# Tuning a minibinder against a bacterial IS200/IS605 family transposase

Target sequence: MNYHLVLVTKYRHKCINNNLSSSLYQIILNICSLWKVTLNQFNHDKDHIHLLLEFTPNIGPDKFINNLKTVSFRLLRKKYSTYLYKYYWKPYFWSRSYCLISTGGASIDIIKKYIQNQNK

Starting binder: MKKEENLKITFFYVDEETDEIIVETFYSYEEVLKFLKKLMKKNKSKELEFFYEFFKYLEEEEKQ

All structures here are predicted, and every binding outcome is computed from them rather than measured.

## The binder's second helix and the target's sheet

The first mutant carries Asp19Val and Phe51Ile. Binder Asp19 forms a salt bridge with target Arg96, while Phe51 rests against target Val6, Val8, Ser97, Tyr98 and Cys99. Predicted affinity falls sharply. The salt bridge disappears and Ile51 keeps only Cys99, so lost charge pairing and lost hydrophobic burial may both contribute.

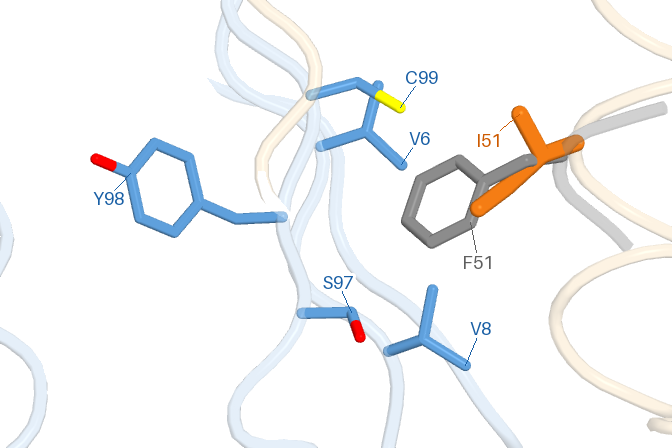
Phe51Ile, with the old side chain gray, the new one orange, and target Val6, Val8 and Ser97 to Cys99 blue. Each close-up shows one of several predicted models, with close polar atoms joined by dashes; a bond that most other predictions lack is treated as absent in the text.

Glu49Pro and Glu53Arg replace two binder glutamates that graze target Arg12. The modelled interaction gets weaker than in the starting design. Arg53 puts a positive charge near Arg12, and Pro49 makes no lasting contact. Repulsion is a plausible cause, as is proline's disruption of helical hydrogen bonding.

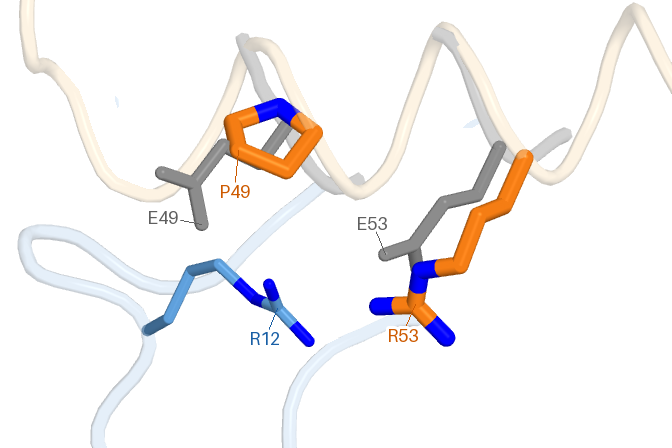
Glu49Pro and Glu53Arg beside target Arg12.

Leu7Ile changes a binder residue that brushes target Ile101 to Thr103, and Phe51Lys replaces the ring on the target's sheet. This mutant comes out far behind in the prediction. Ile7 remains peripheral, while Lys51 only skims the ring's former site, which probably suits a charged group poorly.

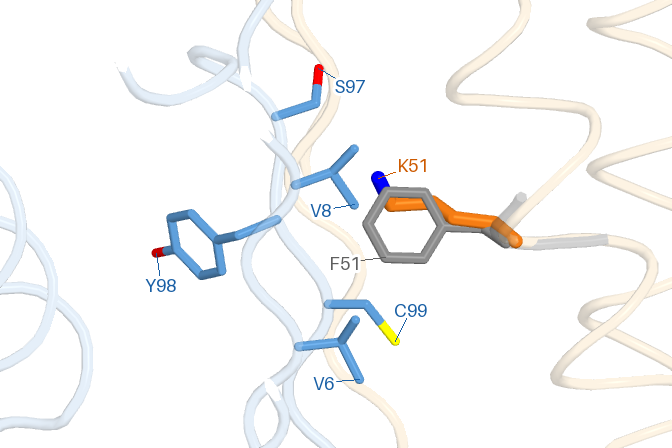
Phe51Lys with target Val6, Val8 and Ser97 to Cys99.

Leu7Ala shortens the same peripheral residue, alongside Glu47Tyr. Binder Glu47 touches target Ser95 and hydrogen-bonds to the backbone of target Tyr11. The modelled interface deteriorates badly. Tyr47 keeps both interactions and adds target Val8 and Arg12, but binder Phe11 and Phe51 lose some packing. The bulky ring may disturb the surrounding fit.

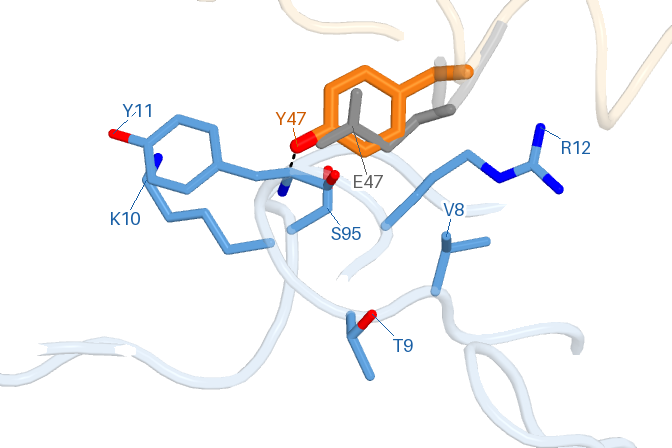
Glu47Tyr with target Val8 to Arg12 and Ser95.

Glu47Gly removes that side chain, while Glu61Asp shortens a binder residue that touches target Ile110 and pairs with target Lys113. Predicted affinity decreases. Gly47 loses the Tyr11 and Ser95 contacts, and Asp61 keeps its salt bridge but leaves Ile110. Lost reach at either position could be responsible.

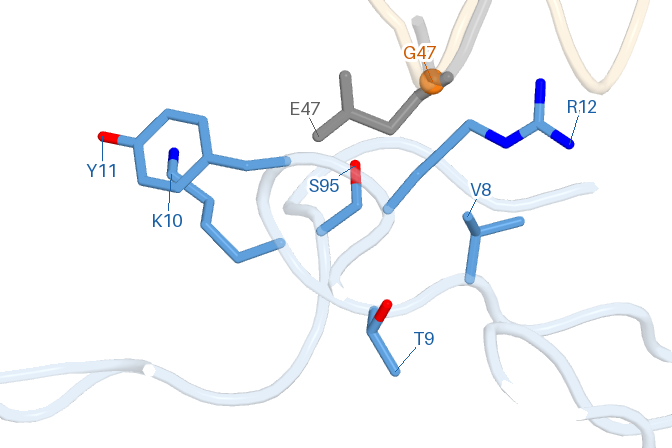
Glu47Gly with target Val8 to Arg12 and Ser95.

## Around target Arg96 and the paired strands

Glu4Ile and Ile21Asp alter two binder residues with no stable target contact. Predicted affinity rises, and this mutant becomes the current lead. Ile4 still makes no lasting contact, but Asp21 forms a salt bridge with target Arg96. Binder Asp19 gains a backbone hydrogen bond to that arginine, while binder Glu16 loses its salt bridges. The new charge pair is the likelier explanation, though neither mutation is tested alone.

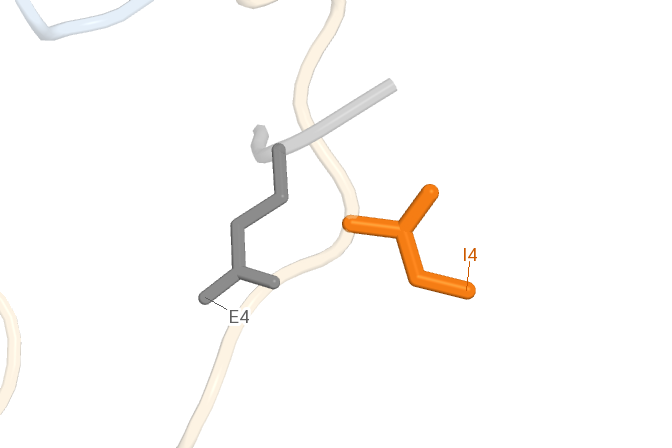
Glu4Ile, with no target residue near enough to draw.

On this new background, Asp21Trp replaces the acid facing target Arg96, and Phe51Met replaces the ring on the sheet. The modelled interaction gets much weaker. Trp21 leans on Arg96 without pairing with its charge, and Met51 misses target Val8 and Ser97. Either loss could matter.

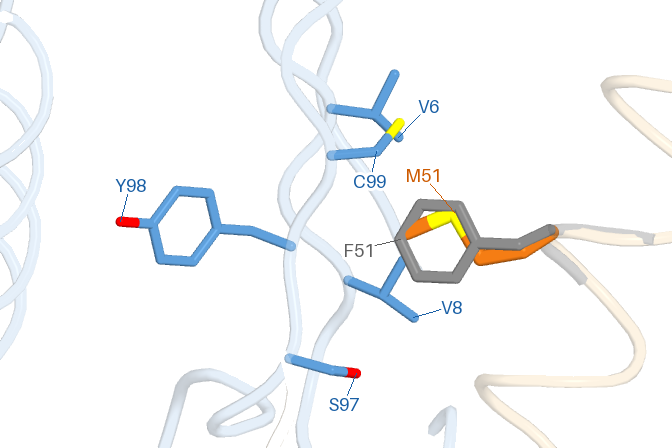
Phe51Met facing target Val6, Val8 and Ser97 to Cys99.

Lys8Leu and Phe12Met sit in the binder's first strand, whose backbone pairs here with target Ser102 and Tyr98, respectively. The Phe12 ring also touches Tyr98. Predicted affinity is essentially unchanged, and the current lead stays. Both backbone pairings survive, which probably explains the tolerance, and Met12 adds contacts with target Arg96 and Ser97.

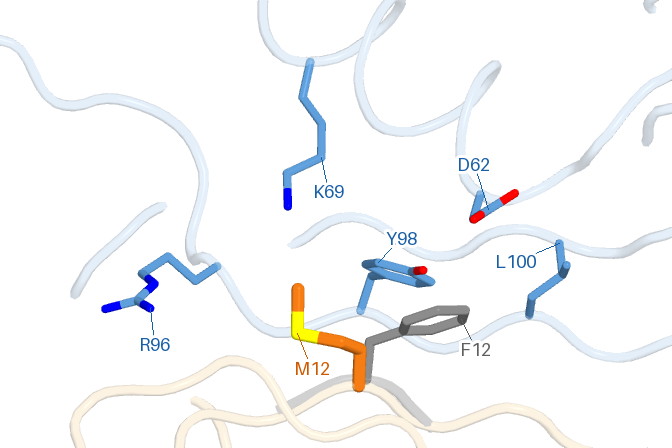
Phe12Met among target Asp62, Lys69, Arg96, Tyr98 and Leu100.

Phe11Trp enlarges a binder ring lying against target Tyr98, and Phe51Met again alters the contact with the sheet. The mutant comes out well behind in the prediction. Trp11 adds target Cys99, but Met51 holds only target Val6 and Cys99. Similar results with two different partner mutations suggest that flexible methionine cannot replace the flat ring.

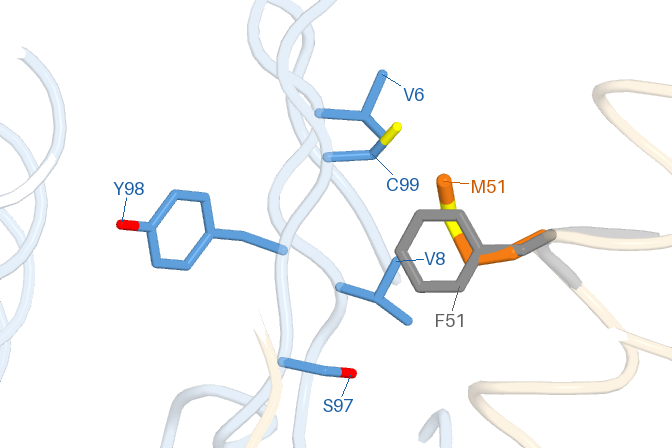
Phe51Met beside target Val6, Val8 and Ser97 to Cys99.

Next come Ile9Glu and Glu62Pro. Binder Ile9 sits against target Ile101, and Glu62 grazes target Ile110. Predicted affinity falls steeply. Glu9 still meets Ile101, while Pro62 has no lasting contact. A carboxylate against a hydrophobic side chain is probably costly, and proline may distort the helix end.

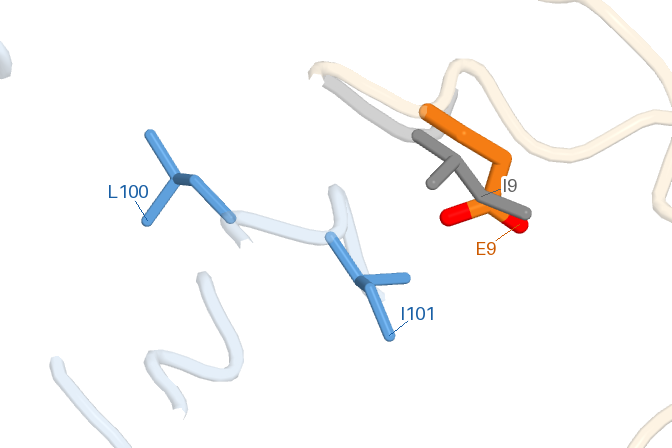
Ile9Glu next to target Leu100 and Ile101.

## The helix's aromatic face and the neighbouring strand

Phe50Leu and Phe54Tyr change two binder rings. Phe50 contacts target Val6, Val8, Arg12 and His48, while Phe54 contacts target His4, Val6, His50, Cys99, Ile101 and Tyr114. The prediction comes out about level, and neither mutation is kept. Leu50 retains Arg12 and His48, and Tyr54 preserves most of its packing while hydrogen-bonding to His4. These conservative changes apparently cover the surface well enough.

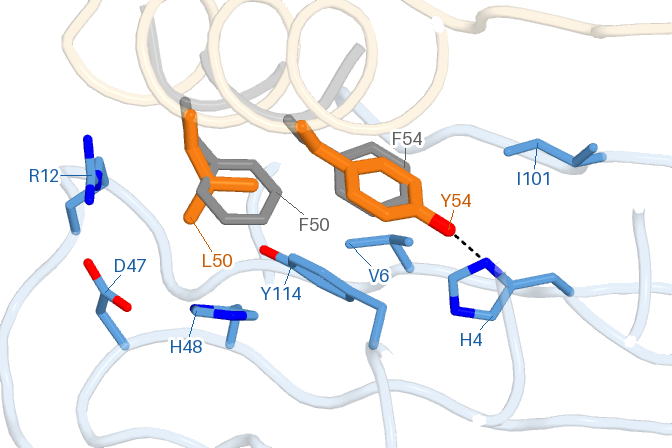
Phe50Leu and Phe54Tyr with target residues including His4, Val6, Arg12, His48 and Tyr114.

Glu5Trp changes a binder loop residue with no stable contact, and Lys8Tyr changes the backbone partner of target Ser102. The modelled interface deteriorates markedly. Trp5 finds no partner, and Tyr8 keeps the pairing while adding packing against Ser102. Binder Asp19 loses its backbone bond to target Arg96, but the contacts do not explain so large a drop.

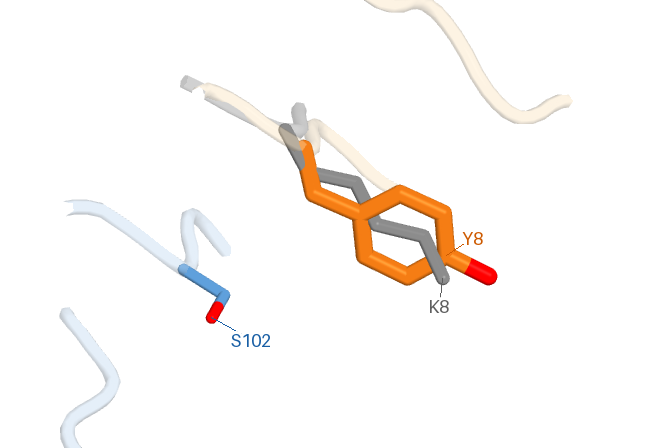
Lys8Tyr beside target Ser102.

Lys8Ile revisits that strand position, together with Phe54His in the site between target His4 and Tyr114. Predicted affinity decreases. Ile8 keeps the backbone pairing. His54 hydrogen-bonds to Tyr114 but packs against only target Val6 and Tyr114, suggesting that a smaller, more polar ring underfills the site.

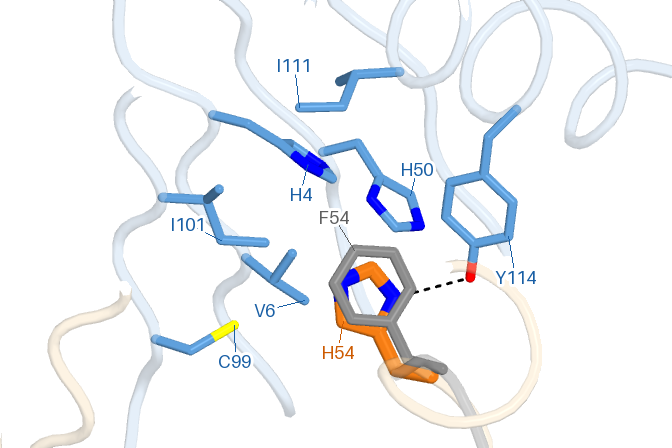
Phe54His with target residues including His4, Val6, His50, Ile101 and Tyr114.

Phe51Ile returns at the sheet contact, now with Glu53Asn at a binder position that brushes target Arg12. The modelled interaction gets far weaker. Ile51 merely skims target Ser97, and Asn53 has no steady partner. Since Glu53 touches so little, the missing ring is the likelier cause.

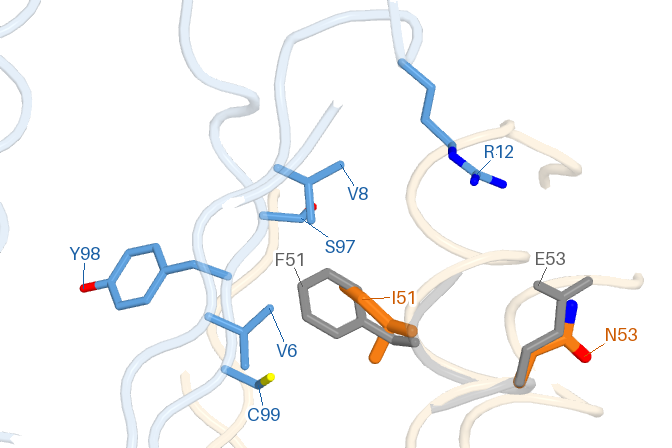
Phe51Ile and Glu53Asn with target Val6, Val8, Arg12 and Ser97 to Cys99.

Phe12Ile and Phe51Glu replace two binder rings that both touch target Tyr98. Predicted affinity falls a long way. Ile12 preserves its packing and backbone pairing, whereas Glu51 hardly reaches the sheet. As with lysine, a charge seems ill suited to this largely nonpolar patch.

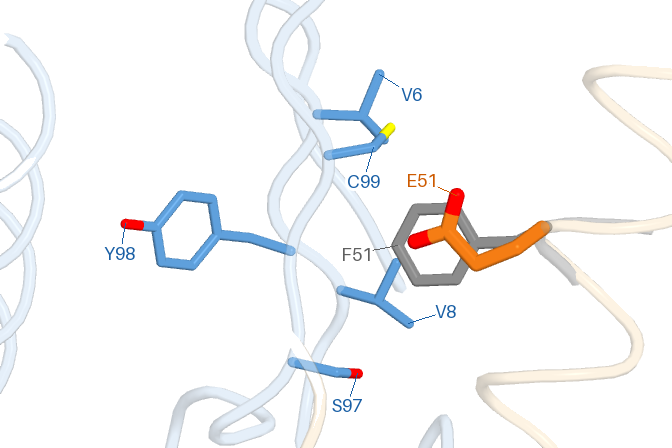
Phe51Glu facing target Val6, Val8 and Ser97 to Cys99.

Phe50Ser and Phe54Met change two binder rings that share target Val6. This pair comes out far behind in the prediction. Ser50 trades its packing for a hydrogen bond to target Arg12, and Met54 retains only target Val6 and Tyr114. Compared with the tolerated leucine and tyrosine pair, it probably buries too little surface.

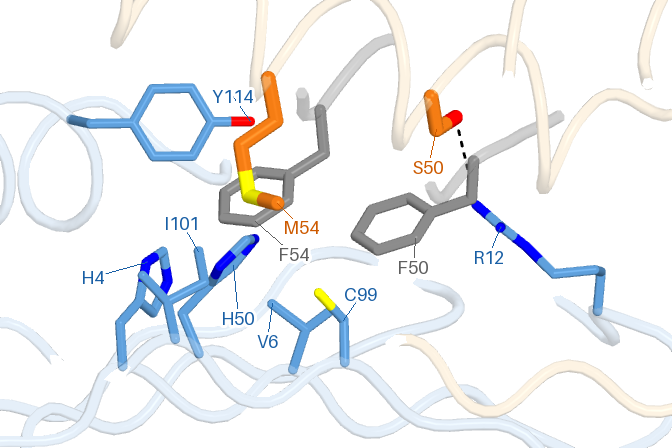
Phe50Ser and Phe54Met with target residues including Val6, Arg12, Ile101 and Tyr114.

## The target's helix and strand edge

Thr10Gln is combined with Tyr57Met. Binder Thr10 pairs through its backbone with target Leu100, while Tyr57 lies against target Tyr114 and hydrogen-bonds to target Asn117. The modelled interface improves, making this the current lead. Gln10 keeps the pairing, Met57 keeps Tyr114 without the Asn117 bond, and binder Glu47 gains contact with target Val8. These small shifts do not clearly explain the gain or assign it to either mutation.

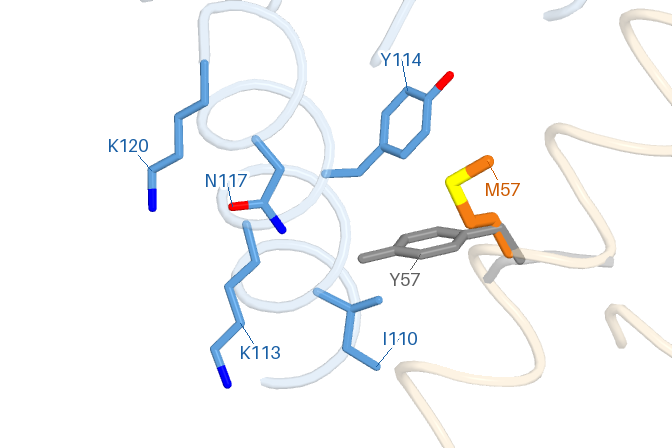
Tyr57Met near target Ile110, Lys113, Tyr114, Asn117 and Lys120.

Leu7Val and Leu58Met are made on that lead, where binder Leu7 grazes target Ile101 and Ser102, and Leu58 touches target Tyr114. Predicted affinity holds about steady, so neither is kept. Val7 stays peripheral. Met58 adds target Ile111 while binder Phe55 loses target Ile101, and the two changes may cancel.

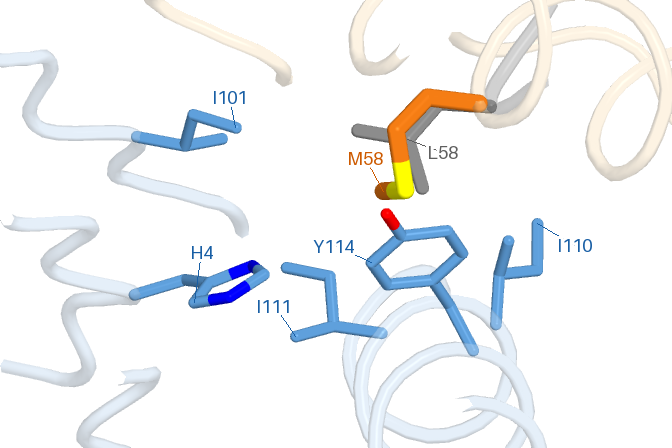
Leu58Met among target His4, Ile101, Ile110, Ile111 and Tyr114.

## The whole interface

The best design carries Glu4Ile, Thr10Gln, Ile21Asp and Tyr57Met. Its interface is confidently modelled, and it comes out far ahead of the start in the prediction.

Final binder: MKKIENLKIQFFYVDEETDEDIVETFYSYEEVLKFLKKLMKKNKSKELEFFYEFFKMLEEEEKQ

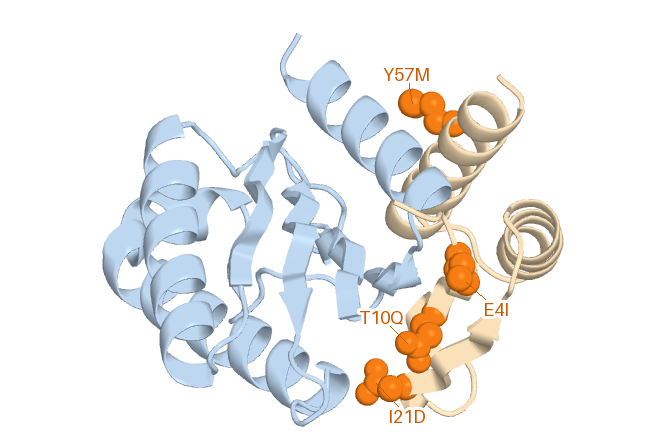
The final complex, with the target pale blue, the binder pale orange and the mutated side chains as orange spheres.

The predictions favor a binder that pairs a strand with the target's sheet and lays a hydrophobic helix face across it. Binder Phe51 appears central, since every mutant replacing it fares much worse, although each also carries another mutation. Position 54 seems to need a large aromatic ring, phenylalanine or tyrosine, and position 50 a sizeable hydrophobic side chain, phenylalanine or leucine.

Binder positions 8, 10 and 12 supply backbone bonds to target Ser102, Leu100 and Tyr98 and accept some side-chain changes. The models also favor hydrophobic Ile9 against target Ile101, Glu47 by the backbone of target Tyr11, acids at 19 and 21 beside target Arg96, and nonpolar residues at 57 and 58 against target Tyr114. They disfavor charges on the hydrophobic contacts, and the mutants that put proline in the second helix, one with a positive charge near target Arg12, argue for avoiding both of those as well.